Designing an antibody Fv against a bacterial plasmid stabilization system protein

A helical methionine, reached by both antibody chains, marks the binding site on this bacterial plasmid stabilization system protein. Around it lie lysine-bearing helices and an N-terminal strand with backbone available for hydrogen bonding. All structures and outcomes here are inferred from computational prediction, not measured.

Target sequence: MYQVIVLPKALKDLSNLDKSIAKRVTDKLMWLSDKIETINPLALKSNLSGFYKLKIGGYRALYDIDHIKKIIYVHKIGHRKEIYKY

Starting Fv: VH: QVQLQQSGAELVKPGASVKISCKASGVTFKYYYINWVKQRPGKGLEWIGQILPDDGSTNYNGKFKGKATLTADKSSSTAYMQLSSLSSEDSAVYFCARYLYIINSQDGIYWGQGTSVTVSS VL: DIQMTQTTSSLSASLGDRVTISCRASQDIYDFLNWYQQKPDGTVKLLIYYADYLNSGVPSRFSGSGSGTDYSLTISNLEQEDIATYFCQQANFLFSTFGGGTKLEIK

Co-folded model of the target and the binder:
Amino acid sequence: MYQVIVLPKALKDLSNLDKSIAKRVTDKLMWLSDKIETINPLALKSNLSGFYKLKIGGYRALYDIDHIKKIIYVHKIGHRKEIYKY
Amino acid sequence: QVQLQQSGAELVKPGASVKISCKASGVTFKYYYINWVKQRPGKGLEWIGQILPDDGSTNYNGKFKGKATLTADKSSSTAYMQLSSLSSEDSAVYFCARYLYIINSQDGIYWGQGTSVTVSS
Amino acid sequence: DIQMTQTTSSLSASLGDRVTISCRASQDIYDFLNWYQQKPDGTVKLLIYYADYLNSGVPSRFSGSGSGTDYSLTISNLEQEDIATYFCQQANFLFSTFGGGTKLEIK
């Protein structure tokens, strides 16, 4: 089972979401920690190469993975229309 | 192993200020928060606020705005809380707690031993 | 601001008993709730996070339940080491508040 660390920027993103949406995101991140070894993560390209996306309805969580330490780092959380603006 | 060491007990006069420290030793991890909690004798726990030592950003319980000021020295992994304009209601044990936000485990939460502050005339 | 209320300030039970400690939030906190144990020597330890997840190293006789505004900590098969005060905490990412605590004594 991988640990899912929510980095400070993503934690601030969570704090700014409606609480019902923040719960849905949190539940999906719990699911990811359990399932990461059995799924094919959705890789991103270009300037976001090395990152993956997790779909939560209209929202996305942007993460990368340290397979040696078995850690998922969540970098950003936001609506799909805004998450890729860097 | 992560350990939190708080500064020693303080005996201070009304109207003074006090600054207590919380040093995190062991593995330095730049993504953790330091939380501060007040406990008066026979009372429950009150959250004061938190600081991210990496960039100094803070969040306060509104009850403690103007009373508590949180700072940190990233290079020494030490957080500080200053309490100003002390009164008898500030006599309490003050805890720091290290918090790393982990969705599926809270292995990143450790409490310091507490610092007793006594305000006496 | 969210207020956390533990209406039972103290509770007395026998070894081997099952007890339930209640915590109420002033508004829906969407399972963002932790439970802490404070031993008589003052040390504080996280027991339960996200309403019902058991923290690493915590005995399985501890469990959390509830949703919305009403949450509970259950301790089954009480042991002597469970003499402590138990606090709930609303932990909404960058902000938190604590309940008043429930002191558990064993007869």

The prefixes H: and L: mark the binder's heavy and light chains, and unprefixed residues belong to the target. Numbering is sequential along each chain rather than following an antibody scheme. Each mutant is built on and compared with the reference, the best design so far, initially the starting Fv.

1. Predicted binding under H:p.Tyr33Phe, L:p.Tyr49Leu and L:p.Tyr53Phe is impaired. Without their hydroxyls, H:Phe33 in CDR-H1 keeps Leu11 and adds Pro8, while L:Phe53 in CDR-L2 stays against Met30. The framework leucine gives up a marginal contact with Met30, and CDR-H3 loses packing against Gln3 and Ser33. No single replacement can be blamed, and none is kept.

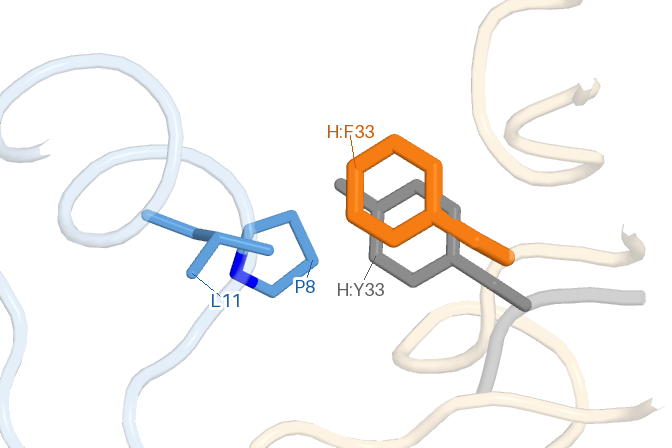
H:p.Tyr33Phe beside Pro8 and Leu11, with the old side chain gray, the new one orange and target residues blue. These views use one predicted model apiece and draw its polar contacts as dashes; the discussion ignores those that don't recur across predictions.

2. When introduced into CDR-L3, L:p.Phe93Trp is predicted to impair binding. Both rings lie against Leu11, Leu14, Ser15 and Ala22, but neighbouring L:Leu94 now loses Leu11. The larger indole may crowd this helical patch. Phenylalanine stays.

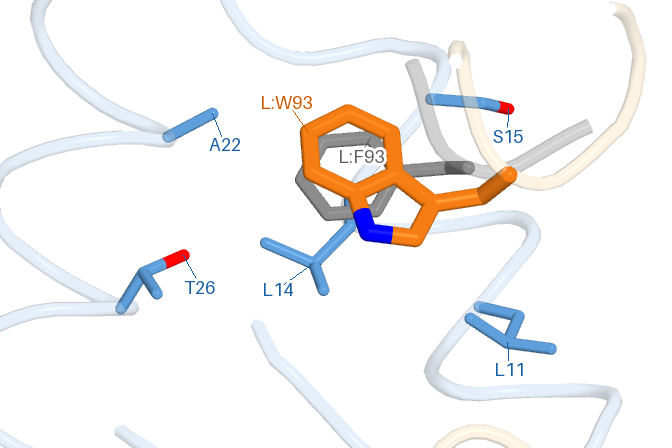
L:p.Phe93Trp with Leu11, Leu14, Ser15, Ala22 and Thr26.

3. Together, H:p.Ile102Val, L:p.Tyr49Met and L:p.Tyr53Asp greatly weaken modelled binding. The CDR-H3 valine keeps Gln3 and adds Ile5, but neither new light-chain residue holds Met30. Nearby, L:Tyr50 loses Thr26 and its hydrogen bond to the Lys23 backbone. A short, charged aspartate plausibly makes a poor partner for methionine, although its effect is not isolated. The set is discarded.

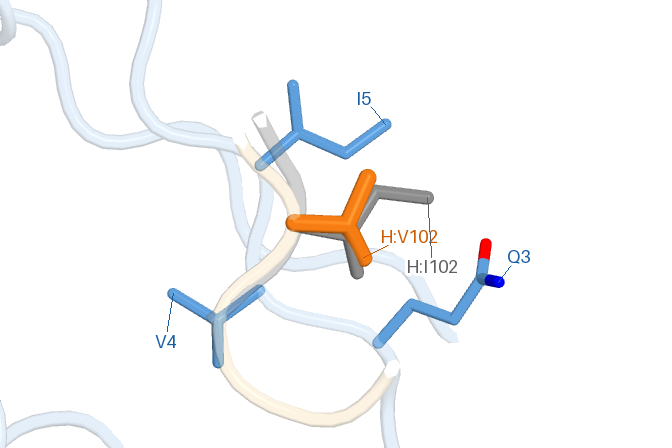
H:p.Ile102Val with Gln3, Val4 and Ile5.

4. The H:p.Pro53Val mutant outperforms the reference in predicted binding. Neither residue at this CDR-H2 position makes a lasting target contact. Instead, H:Phe29 in CDR-H1 gains Ile5, Leu7 and Tyr73, while L:Phe93 loses Ala22. Removing proline's backbone constraint may let the adjacent loop settle onto this hydrophobic surface. The mutant becomes the reference.

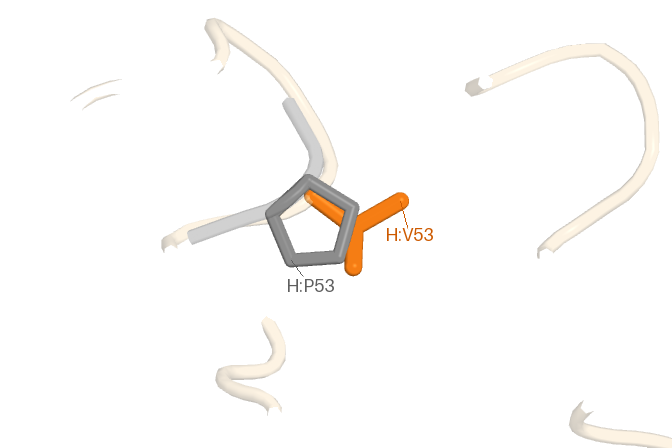
H:p.Pro53Val, with no target residue near enough to be drawn.

5. With H:p.Ile103Phe included, the binder is expected to fall far below the reference. This CDR-H3 isoleucine nestles among Val4, Val6, Thr26, Leu29 and Met30, between strand and helix. Phenylalanine preserves the backbone hydrogen bond to Val4 but loses Val6, and the binder shifts. CDR-H1 trades contacts at Leu7, Pro8 and Leu11 for new ones at Lys69, Ile71 and Tyr73. The ring is probably too bulky for this groove, and isoleucine stays.

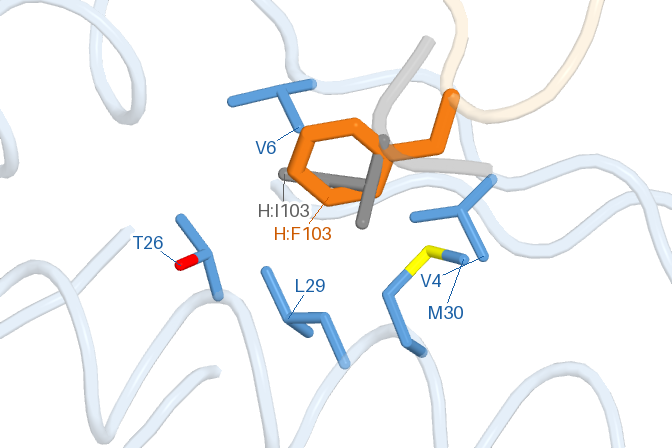
H:p.Ile103Phe among Val4, Val6, Thr26, Leu29 and Met30.

6. Computed binding under H:p.Leu100Ile and L:p.Phe95Arg is improved. In CDR-H3, isoleucine meets Ile5 just as leucine does, and in CDR-L3 neither phenylalanine nor arginine steadily engages the target. L:Phe93 regains Ala22. A subtle adjustment of the loops is possible, but the contacts do not reveal which replacement helps. Both are carried forward.

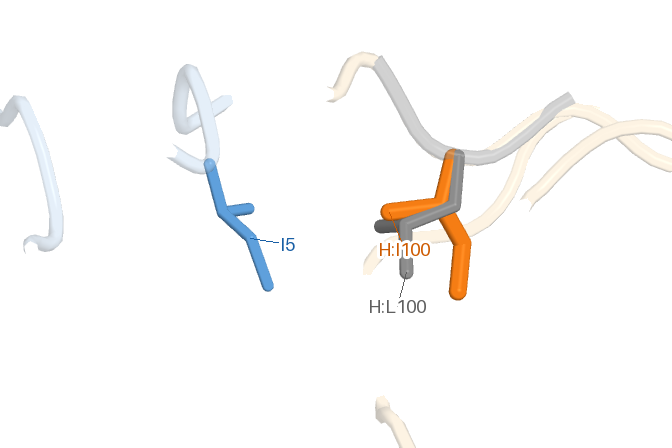
H:p.Leu100Ile beside Ile5.

7. Introduced into CDR-L3, L:p.Asn92Asp has essentially no effect on predicted binding. Asparagine already rests against Lys19, and aspartate adds a salt bridge to it. The attraction may only repay the cost of removing water from the charged groups. The reference is unchanged.

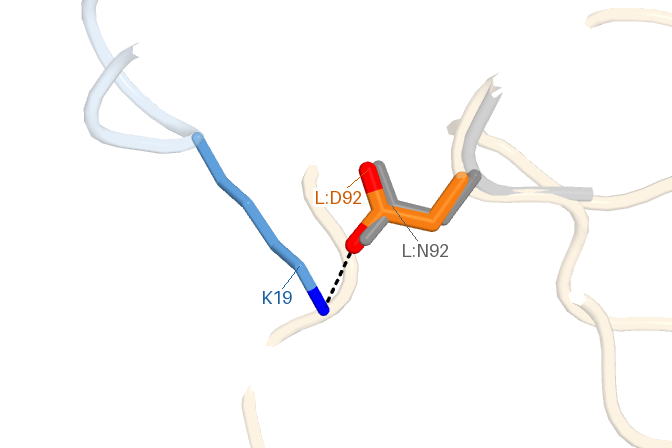
L:p.Asn92Asp beside Lys19.

8. The light-chain pair L:p.Tyr50Asp and L:p.Leu94Gln sharply weakens predicted binding. In CDR-L2, L:Tyr50 hydrogen-bonds to Lys23 and Asp27 while covering Thr26 and Met30, and aspartate does none of this. In CDR-L3, glutamine retains leucine's contacts with Leu11 and Lys12 and now hydrogen-bonds to Ser15. Heavy-chain contacts with Ile5, Leu7 and Ser33 also lapse. Losing the tyrosine is the likelier cause, though it is not tested alone. Both replacements are dropped.

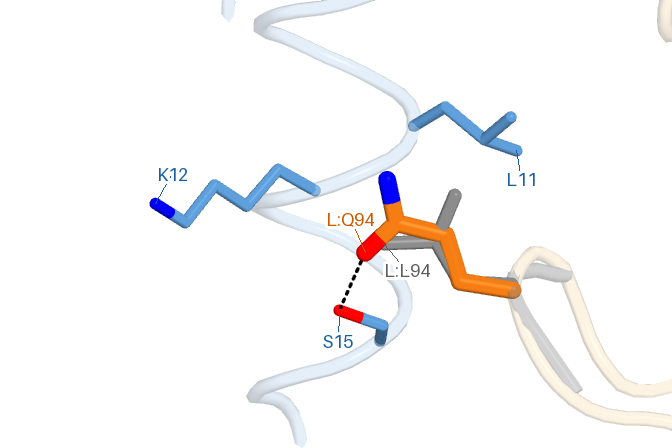
L:p.Leu94Gln with Leu11, Lys12 and Ser15.

9. The H:p.Tyr31Glu mutant underperforms the reference in modelled binding. The CDR-H1 tyrosine spans Leu7 and Pro8, whereas glutamate reaches only Pro8. A carboxylate seems a poor substitute for a ring on this nonpolar patch, even though other heavy-chain residues pick up Pro8 and Val6. Tyrosine is retained.

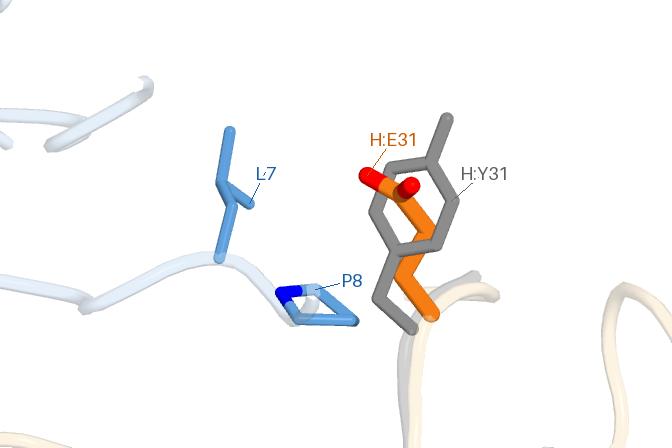
H:p.Tyr31Glu beside Leu7 and Pro8.

10. As long as H:p.Tyr101Thr is included, the binder is predicted to trail the reference by a wide margin. Threonine keeps this CDR-H3 position's backbone hydrogen bond to Val6 and its contact with Leu11, and even adds packing against Val6. Along the loop, packing moves from Gln3 and Ser33 to Ile5 and Met30. These changes do not readily explain so large a loss; perhaps the ring supports the loop's shape. The reference stands.

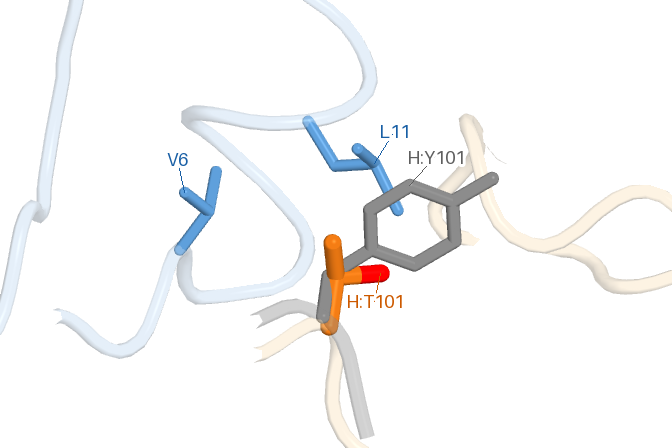
H:p.Tyr101Thr with Val6 and Leu11.

11. Predicted binding under H:p.Asp107Glu is preserved. The CDR-H3 aspartate only grazes Gln3, while the longer glutamate forms a hydrogen bond with it. Elsewhere, L:Asn92 loses Lys19. A peripheral hydrogen bond competes with water and may therefore add little. The replacement is not adopted.

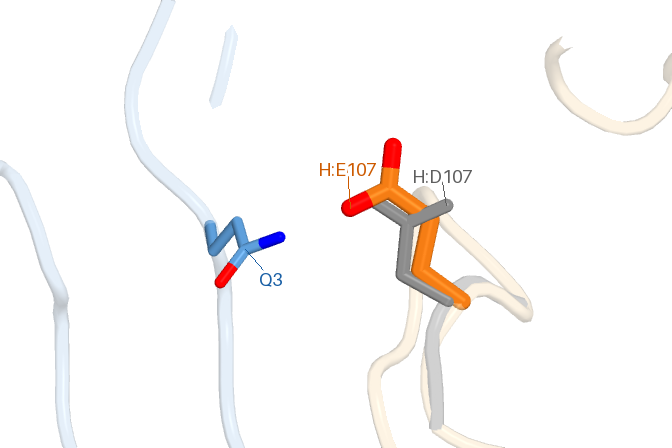
H:p.Asp107Glu beside Gln3.

12. When introduced into CDR-L1, L:p.Tyr30Gln, L:p.Asp31Gln and L:p.Phe32Thr impair computed binding. L:Gln30 keeps Lys23 but loses Lys19 and Ser20, and L:Gln31 cannot form the salt bridge to Lys23. L:Thr32 gives up the ring's contacts with Ala22, Lys23 and Thr26, and L:Tyr50 loses its bond to Asp27. This helix appears to favor aromatic cover with a complementary charge, although the contributions cannot be separated. The original loop stays.

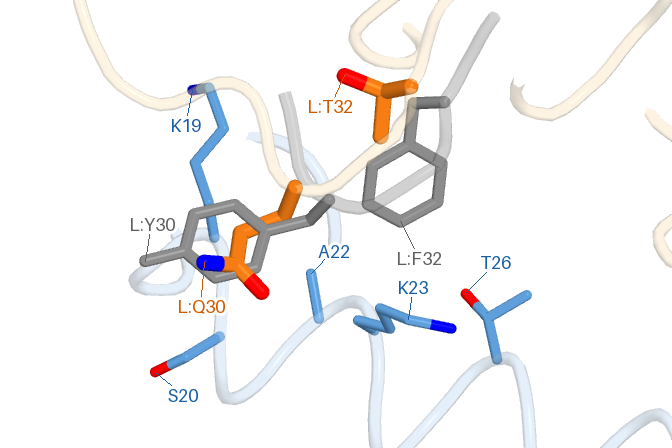
L:p.Tyr30Gln and L:p.Phe32Thr with Lys19, Ser20, Ala22, Lys23 and Thr26.

13. The combination of H:p.Asp54Glu, H:p.Gln106Gly and L:p.Tyr53Lys strengthens predicted binding. The heavy-chain positions, in CDR-H2 and CDR-H3, have no persistent target contact before or after. Lysine takes over tyrosine's contact with Met30, presumably through its methylene groups, and H:Asn104 loses packing against Ser33. Glycine might ease the CDR-H3 conformation, but the contacts do not explain the gain. All three replacements enter the reference.

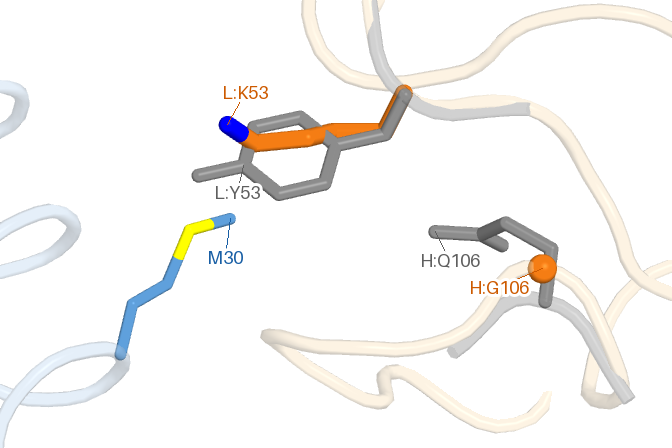
L:p.Tyr53Lys and H:p.Gln106Gly, shown with Met30.

14. The mutant carrying H:p.Asn104Tyr, L:p.Tyr30Phe and L:p.Leu94Glu falls below the reference in predicted binding. In CDR-H3, H:Asn104 hydrogen-bonds to Ser33 and the backbone of Tyr2 and Val4. Tyrosine instead lies against Thr26 and Met30 and bonds to Asp27. L:Phe30 and L:Glu94 keep their predecessors' contacts, the latter adding a salt bridge to Lys12, while H:Ile100 loses Ile5 and L:Lys53 loses Met30. A looser hold on the strand may outweigh the additions, but no replacement is isolated. None is kept.

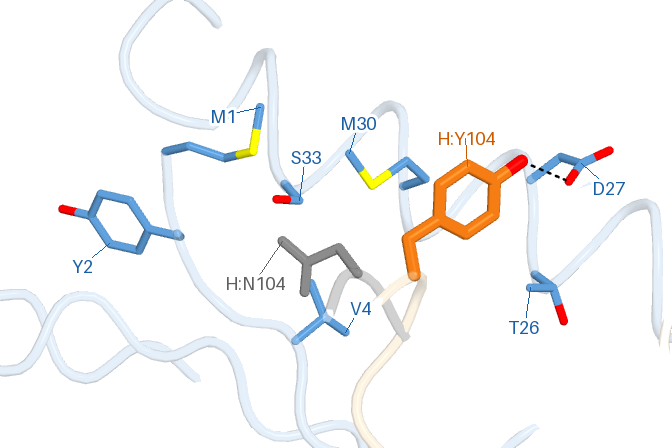
H:p.Asn104Tyr with Tyr2, Val4, Thr26, Asp27, Met30 and Ser33.

15. With H:p.Glu54Asp, H:p.Ser57Asp and L:p.Asn92Asp included, the binder is expected to track the reference closely. The restored H:Asp54 remains out of steady contact. In the same CDR-H2 loop, H:Asp57 forms a salt bridge to Lys12 where serine has no stable partner, and L:Asp92 exchanges packing against Lys19 for a salt bridge. Again, extra charge pairs seem to offer little net benefit. The reference is retained.

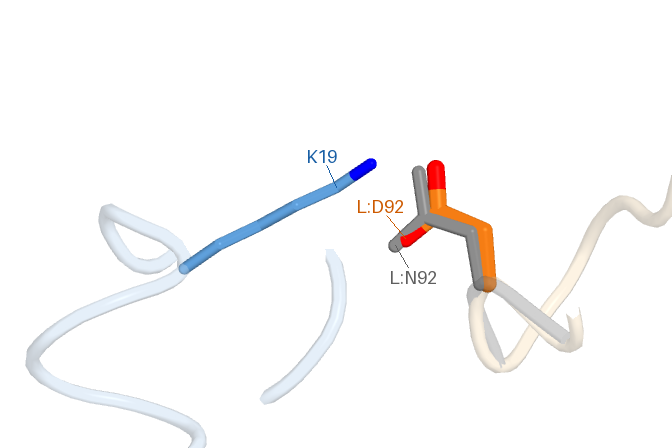
L:p.Asn92Asp next to Lys19.

The best design overall is mutant 13, which carries H:p.Pro53Val, H:p.Asp54Glu, H:p.Leu100Ile, H:p.Gln106Gly, L:p.Tyr53Lys and L:p.Phe95Arg. Its predicted binding is far better than that of the starting Fv, and its interface is modelled with confidence.

Final Fv: VH: QVQLQQSGAELVKPGASVKISCKASGVTFKYYYINWVKQRPGKGLEWIGQILVEDGSTNYNGKFKGKATLTADKSSSTAYMQLSSLSSEDSAVYFCARYIYIINSGDGIYWGQGTSVTVSS VL: DIQMTQTTSSLSASLGDRVTISCRASQDIYDFLNWYQQKPDGTVKLLIYYADKLNSGVPSRFSGSGSGTDYSLTISNLEQEDIATYFCQQANFLRSTFGGGTKLEIK

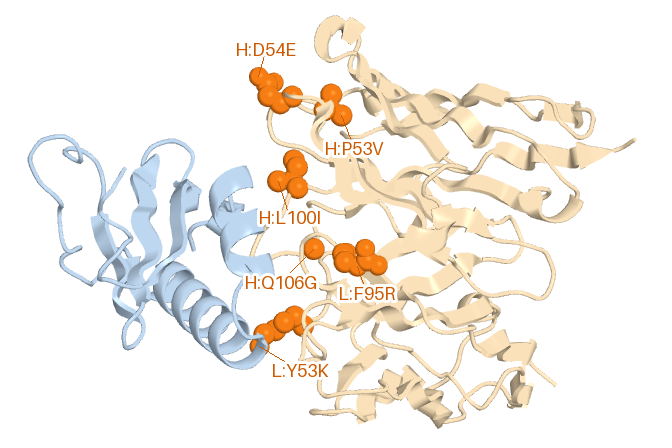
The whole final complex, with the target pale blue, the binder pale orange and side chains that differ from the start as orange spheres.

The predictions favor a binder whose CDR-H3 pairs with the target strand at Val4 and Val6. Backbone bonds alone appear insufficient: tyrosine is strongly preferred to threonine at H:101, and aliphatic isoleucine to phenylalanine at H:103. Single replacements also support an aromatic ring at H:31, over Leu7 and Pro8, and phenylalanine rather than tryptophan at L:93. Valine is preferred to proline at H:53, possibly because it lets H:Phe29 engage.

Combined replacements argue less directly for a small hydrogen-bonding amide at H:104, tyrosine at L:50, and rings at L:30 and L:32 around an acidic L:31. Beside Met30, lysine is accommodated at L:53, whereas aspartate loses the contact. The predictions disfavor enlarging well-seated hydrophobic residues or exchanging interface rings for small or acidic side chains, and they give little reward for new salt bridges to Lys12 or Lys19. They favor keeping the central contacts intact while adjusting the loop positions around them.